# Tuning a nanobody against a YCII-related domain-containing protein

Target, a YCII-related domain-containing protein from Saccharomycetaceae: MSEYVVVIKDHAGAEKLREQHGPEHFGNIPPLVDAGIVVCGGAMFNEEGSPVGSHIQIVADSREQVLEMLKKDVFARENVWDLESAIIYKFDCAVRKPM

Starting nanobody, numbered sequentially along the chain: EVQLVESGGGLVQPGGSLRLSCAASGRTLGDSNMAWFRQAPGQEREFVAGIVAFNDYTLYADSVRGRFTNSRDNSKNTLYLQMNSLRAEDTAVYYCAAYDPKKGGSLLDPNGLHYWGQGTLVTVSS

The two are predicted to dock like this:
Amino acid sequence: MSEYVVVIKDHAGAEKLREQHGPEHFGNIPPLVDAGIVVCGGAMFNEEGSPVGSHIQIVADSREQVLEMLKKDVFARENVWDLESAIIYKFDCAVRKPM
Amino acid sequence: EVQLVESGGGLVQPGGSLRLSCAASGRTLGDSNMAWFRQAPGQEREFVAGIVAFNDYTLYADSVRGRFTNSRDNSKNTLYLQMNSLRAEDTAVYYCAAYDPKKGGSLLDPNGLHYWGQGTLVTVSS
């Protein structure tokens, strides 16, 4: 298994959908953290302070498995995320420090 | 709404094996993150094994890693715990539990799980 860095944009105008589905999205994260599958994640913001997407670091066997995980997320199912925008690379983490 | 029933406990000698089952009703197990916990007399409930709904990835407490195998059969709506190389310190009541994402919590903390079975007793004694 390898760690992957993911950057994925929201669809234009998805701010209300992100707010609506946020609780389910975040409610599904703790088991993935417990399993060591999600090791970092959060919302990304533009310079005006509005959410525009998500950053996630995922431990998986392949890029294909990462895409499968993204597709199962409520943000993908409810068209918050623009899956076509996803940037996914293997990541060799050199530094990880809690804030 | 969700009901979980454990079975398969019993008396076994050290080095022996048991297979526990957790039958679910009211909800499909394939959509649920689940865990096994155990409680020995005078102890808090402790995490034994978990299964993540996303990809059926399994986690284990260090004390059982390599001896216990957690698995799921979605056609029977049943979670299994195969326990091998049993030791006296494995003696406990074993519970299965299910996570509800609408409530949040943790797979590793008994207070973070939302549906519990009644338990099945495992006794390891020579």

All structures and outcomes here are computed predictions, and none has been tested by experiment.

## Trial 1: N33W and G105Y

Two large aromatics replace binder Asn33 in CDR1 and Gly105 in CDR3. The starting design, our first incumbent, has no reliable placement on the target, so neither old residue has known partners.

Relative to the incumbent, the pair is predicted to bind worse and is dropped. Its placement is also uncertain, leaving no contacts to explain why.

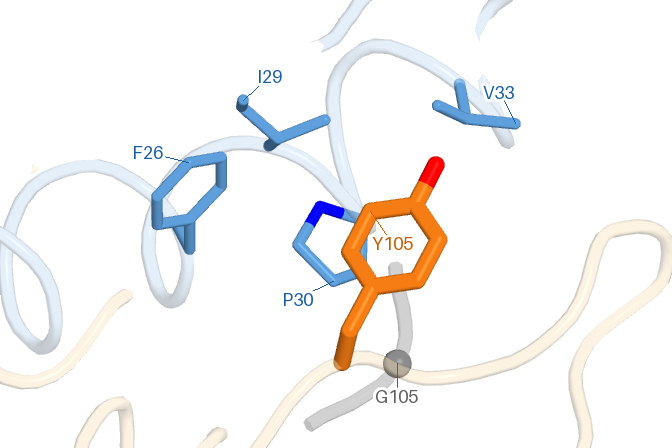
G105Y near target Phe26, Ile29, Pro30 and Val33, with the old binder laid onto the new pose, the old side chain gray, the new one orange and target residues blue. These views use one predicted model apiece and draw its polar contacts as dashes; the text follows the consensus of the predictions, so the two can differ.

## Trial 2: P101Q

Binder Pro101 in CDR3, whose partners are unknown, becomes glutamine.

Predicted binding after this swap is reduced, so proline stays. The pose remains unresolved. Proline restricts a loop's backbone, but nothing shows whether that matters here.

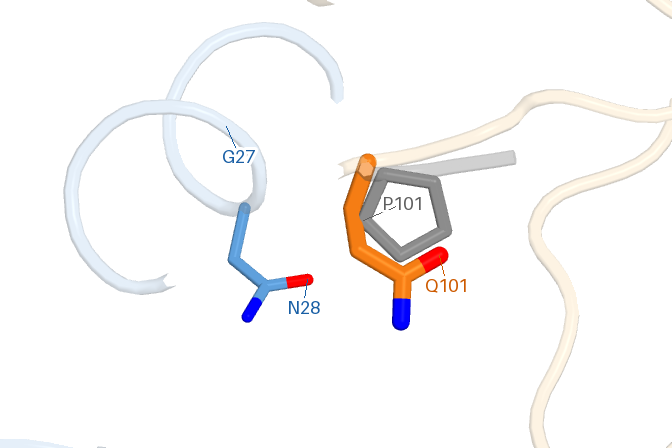
P101Q beside target Gly27 and Asn28.

## Trial 3: L59Y

Binder Leu59 in CDR2, also without assigned contacts, becomes a larger, aromatic tyrosine.

The affinity prediction is a decline from the incumbent, and leucine is retained. With neither design docked reliably, the cause is unclear.

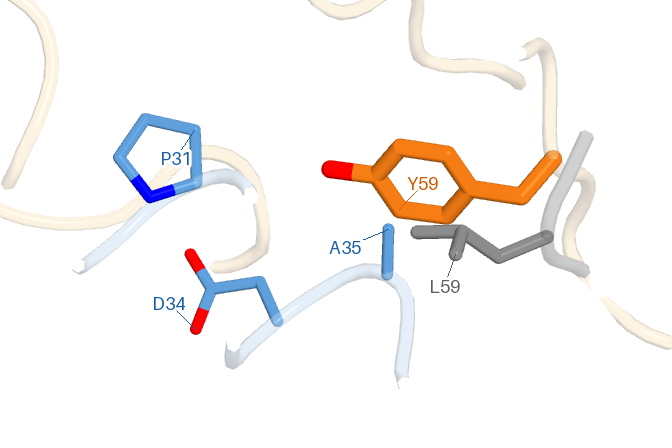
L59Y beside target Pro31, Asp34 and Ala35.

## Trial 4: F54T

Binder Phe54 in CDR2, with no established partners, gives way to a small, polar threonine.

It seems from the prediction that this variant binds less strongly than the incumbent, so it is set aside. Losing a large nonpolar side chain may be the cost, though there is no dependable pose to confirm it.

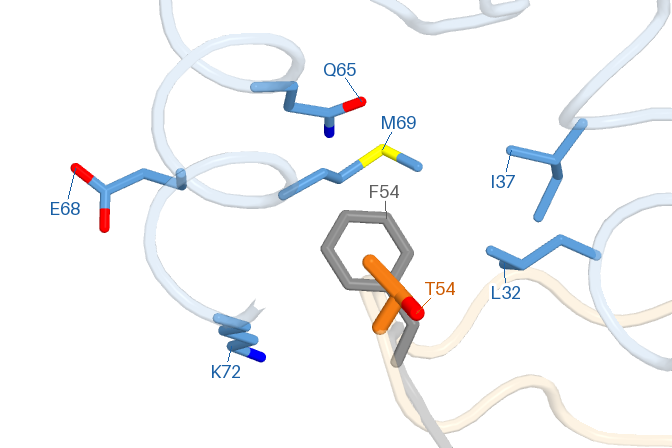
F54T among target Leu32, Ile37, Gln65, Glu68, Met69 and Lys72.

## Trial 5: Y57F

This swap removes the hydroxyl from binder Tyr57 in CDR2, whose contacts are likewise undefined.

The model says Y57F strengthens the interface, and it becomes the incumbent. A credible pose emerges, with Phe57 against target Met1, Ala35 and Ile37. These nonpolar neighbors probably suit a bare ring better than a hydroxyl, which is costly to bury without a hydrogen-bond partner.

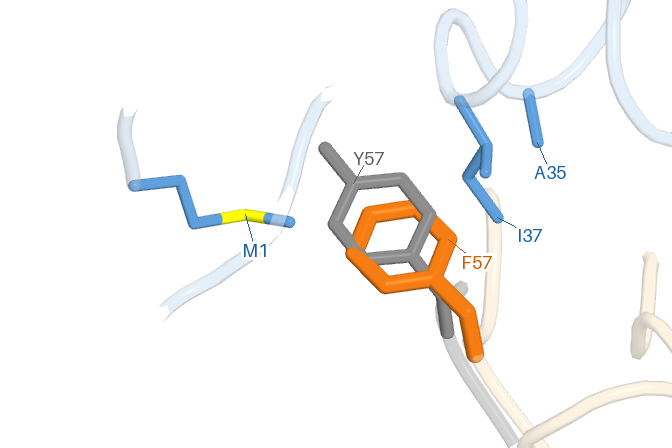
Y57F with target Met1, Ala35 and Ile37.

## Trial 6: L59I and Y99V

Binder Leu59, which rests on target Ala35, becomes isoleucine. Binder Tyr99 in CDR3, which hydrogen-bonds to the backbone of target Gly27 and lies against Pro31, becomes valine.

Relative to the incumbent, the pair is expected to bind far worse and is discarded. The pose becomes uncertain again. Both new side chains branch close to the backbone and may fit poorly, but their effects cannot be separated.

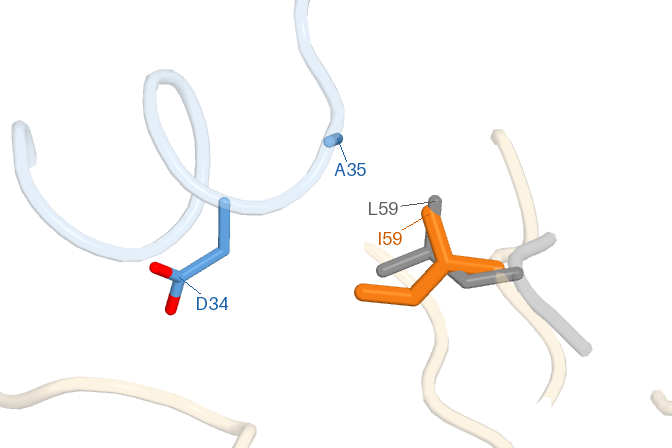
L59I beside target Asp34 and Ala35.

## Trial 7: F54M and Y99Q

Binder Phe54 becomes methionine and Tyr99 becomes glutamine. Phe54 sits against target Leu32, Met69 and Lys72, and its backbone hydrogen-bonds to that lysine. Tyr99 engages target Gly27 and Pro31.

Predicted binding after these swaps is improved, and both carry forward. Met54 keeps the same neighbors without the hydrogen bond, while Gln99 only grazes target Pro31. The backbones of binder Pro101 and Gly105 gain hydrogen bonds to target Asn28 and the Gly27 backbone, respectively. Binder Leu59 shifts from target Ala35 to Asp34, Phe57 leaves target Ile37, and Pro101 lifts off target Gly27.

Flexible methionine may preserve the nonpolar fit while the smaller glutamine lets CDR3 resettle, but neither can be credited alone.

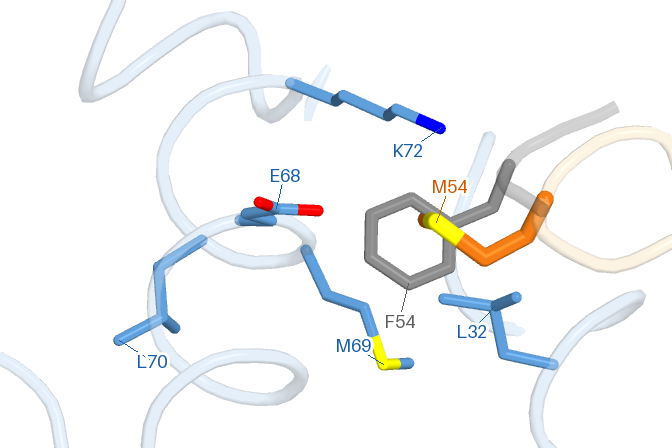
F54M among target Leu32, Glu68, Met69, Leu70 and Lys72.

## Trial 8: K102L and L107M

In CDR3, binder Lys102, which brushes target Glu24, becomes leucine. Binder Leu107, which covers target Pro31 and hydrogen-bonds through its backbone to Asp34, becomes methionine.

Computed affinity declines from the incumbent, so neither swap is kept. Met107 reproduces the old contacts, and Leu102 settles against target Glu24. Trading a positive charge for a hydrocarbon beside an acid may be unfavorable despite the closer contact, although methionine could also be responsible.

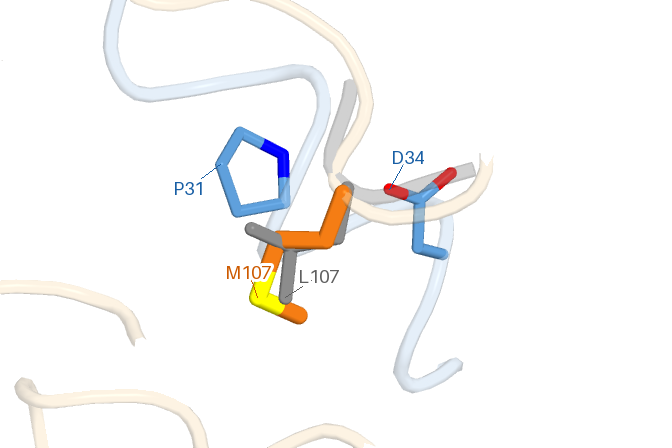
L107M with target Pro31 and Asp34.

## Trial 9: L108E

Binder Leu108 in CDR3, which leans on target Asp34, becomes glutamate.

The modelled variant appears to bind far less strongly than the incumbent and is dropped. It no longer docks reliably. A likely reason is repulsion between the new carboxylate and target Asp34, compounded by the loss of leucine's packing.

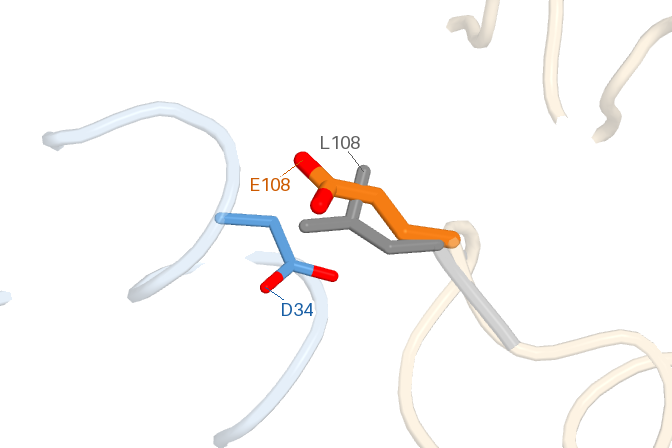
L108E beside target Asp34.

## Trial 10: P101S

Binder Pro101, now hydrogen-bonded through its backbone to target Asn28, becomes serine.

The model says P101S leaves the interface about as strong as before, so the incumbent stands. The hydrogen bond survives, plausibly because it needs no particular side chain, and binder Phe57 regains target Ile37. Proline's rigidity seems dispensable here. The earlier glutamine was both larger and tested in a different background.

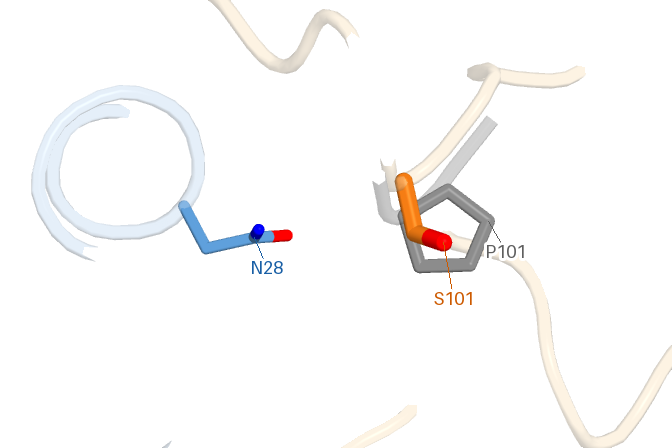
P101S beside target Asn28.

## Trial 11: G105R

Binder Gly105, which shares a backbone-to-backbone hydrogen bond with target Gly27, becomes arginine.

Relative to the incumbent, G105R is predicted to bind worse and is not kept. Arg105 loses that bond and only skims target Pro30 and Pro31. Binder Pro101 loses its bond to target Asn28, while binder Met54 and Leu108 part from target Lys72 and Asp34, respectively. Contacts gained by binder Phe57 with target Ile37 and by Lys102 with target Glu24 apparently do not compensate. The added side chain may displace the loop.

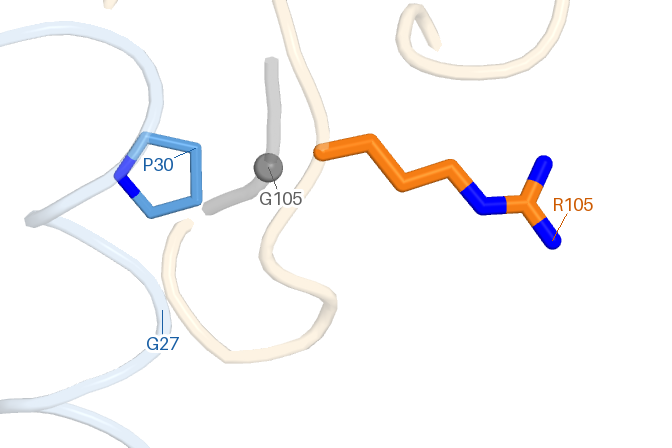
G105R near target Gly27 and Pro30.

## Trial 12: G105S

The same binder glycine, bonded to target Gly27, now becomes serine.

Binding after G105S is computed to be reduced, and glycine stays. Ser105 makes only glancing contact with target Pro30 and Pro31. The bonds to target Gly27 and from binder Pro101 to target Asn28 vanish again, as does binder Met54's contact with target Lys72. Meanwhile, binder Asn33 bonds to target Asn28, and binder Val52 and Phe57 meet target Leu32 and Ile37, respectively.

Since even a small side chain is penalized, the loop may need glycine's backbone freedom.

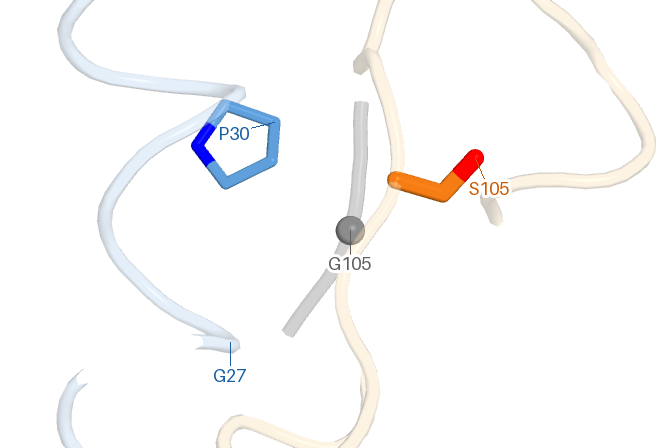
G105S near target Gly27 and Pro30.

## Trial 13: K102N and S106H

Binder Lys102, in faint contact with target Glu24, becomes asparagine. Binder Ser106 in CDR3, which hydrogen-bonds to target Asp34, becomes histidine.

The affinity prediction is a steep decline from the incumbent, and the pair is rejected. No trustworthy pose remains. Histidine may be too bulky to reproduce serine's bond, though this is also another losing pair that removes Lys102's charge.

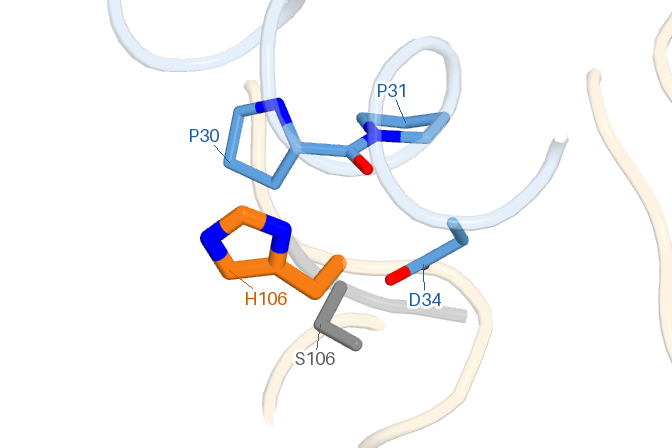
S106H near target Pro30, Pro31 and Asp34, with the variant laid onto the earlier design's pose.

## Trial 14: V52T

Binder Val52 in CDR2 lies just within reach of target Pro31, Leu32, Ala35 and Ile37. Threonine keeps its shape but replaces a methyl with a hydroxyl.

It seems from the model that V52T binds far more strongly, making it the incumbent. Thr52 nestles against target Pro31 and Leu32. Binder Asn33 and Asn55 gain hydrogen bonds to target Asn28 and Lys72, respectively, and binder Phe57 moves from target Ala35 to Ile37.

The hydroxyl may help reseat CDR1 and CDR2, though it shows no bond of its own to the target. Binder Pro101 and Gly105 lose their backbone bonds to the target, so those bonds are not essential in this arrangement.

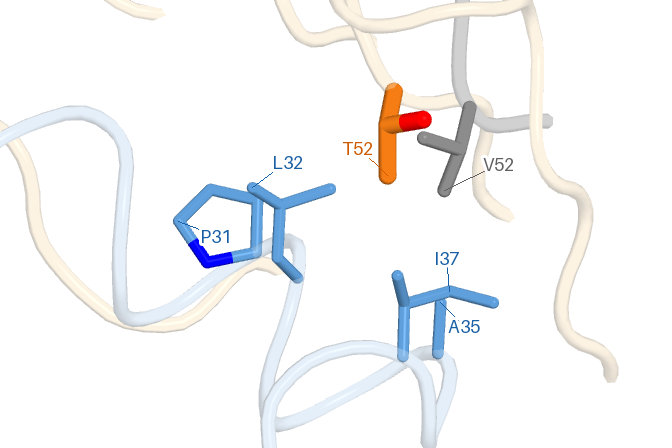
V52T among target Pro31, Leu32, Ala35 and Ile37.

## Trial 15: N33S and M34N

Binder Asn33, which bonds to target Asn28 and touches Pro31, becomes serine. Its CDR1 neighbor Met34, which has no consistent target contact, becomes asparagine.

The model says the pair leaves binding roughly unchanged, and the incumbent is retained. Ser33 still touches target Pro31 but loses the hydrogen bond, and binder Met54 disengages from target Leu32, Met69 and Lys72. The contacts do not explain why these losses are tolerated.

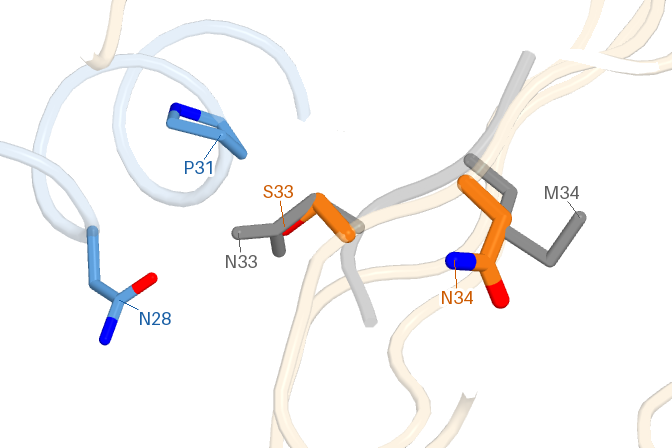
N33S and M34N with target Asn28 and Pro31.

## Trial 16: L107G and L108M

Binder Leu107, set against target Pro31 with its backbone bonded to Asp34, becomes glycine. Binder Leu108, resting on that same aspartate, becomes methionine.

Relative to the incumbent, the pair is predicted to bind far worse and is discarded. Its placement becomes unreliable. Glycine would uncover target Pro31 and could loosen the backbone that holds Asp34, but methionine may contribute too.

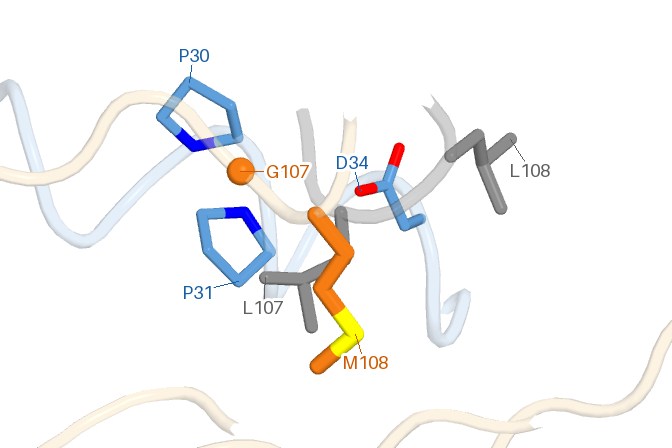
L107G and L108M near target Pro30, Pro31 and Asp34, with the variant laid onto the earlier design's pose.

## The resulting design

The best design comes from trial 14 and carries V52T, F54M, Y57F and Y99Q. It is predicted to bind far better than the start, with a confidently modelled interface.

Final sequence: EVQLVESGGGLVQPGGSLRLSCAASGRTLGDSNMAWFRQAPGQEREFVAGITAMNDFTLYADSVRGRFTNSRDNSKNTLYLQMNSLRAEDTAVYYCAAQDPKKGGSLLDPNGLHYWGQGTLVTVSS

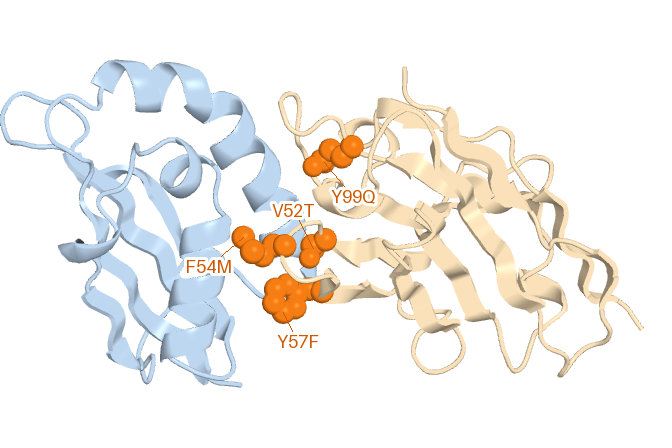
The whole final complex, with the target pale blue, the binder pale orange and side chains that differ from the start as orange spheres.

## What this target wants from a binder

The predictions favor nonpolar CDR2 side chains over target Leu32, Ile37 and Met69: phenylalanine rather than tyrosine at binder position 57, and methionine at 54, which was tested only together with Gln99. At 52 they strongly favor threonine over valine, next to target Pro31 and Leu32. Binder Leu59 adds contact with target Asp34 and Ala35. Binder Asn33 and Asn55 supply hydrogen bonds to target Asn28 and Lys72, although Asn33's bond and Met54's packing appear dispensable in at least one variant.

In CDR3, the predictions favor a small hydrogen-bond donor, Ser106, facing target Asp34, with nonpolar Leu107 over target Pro31 and Leu108 against the aspartate. They argue against an acid at binder position 108 and against replacing Gly105. On the weaker evidence of paired swaps, they also discourage adding bulk at 106, stripping the side chain from 107, removing Lys102, or combining Ile59 with Val99.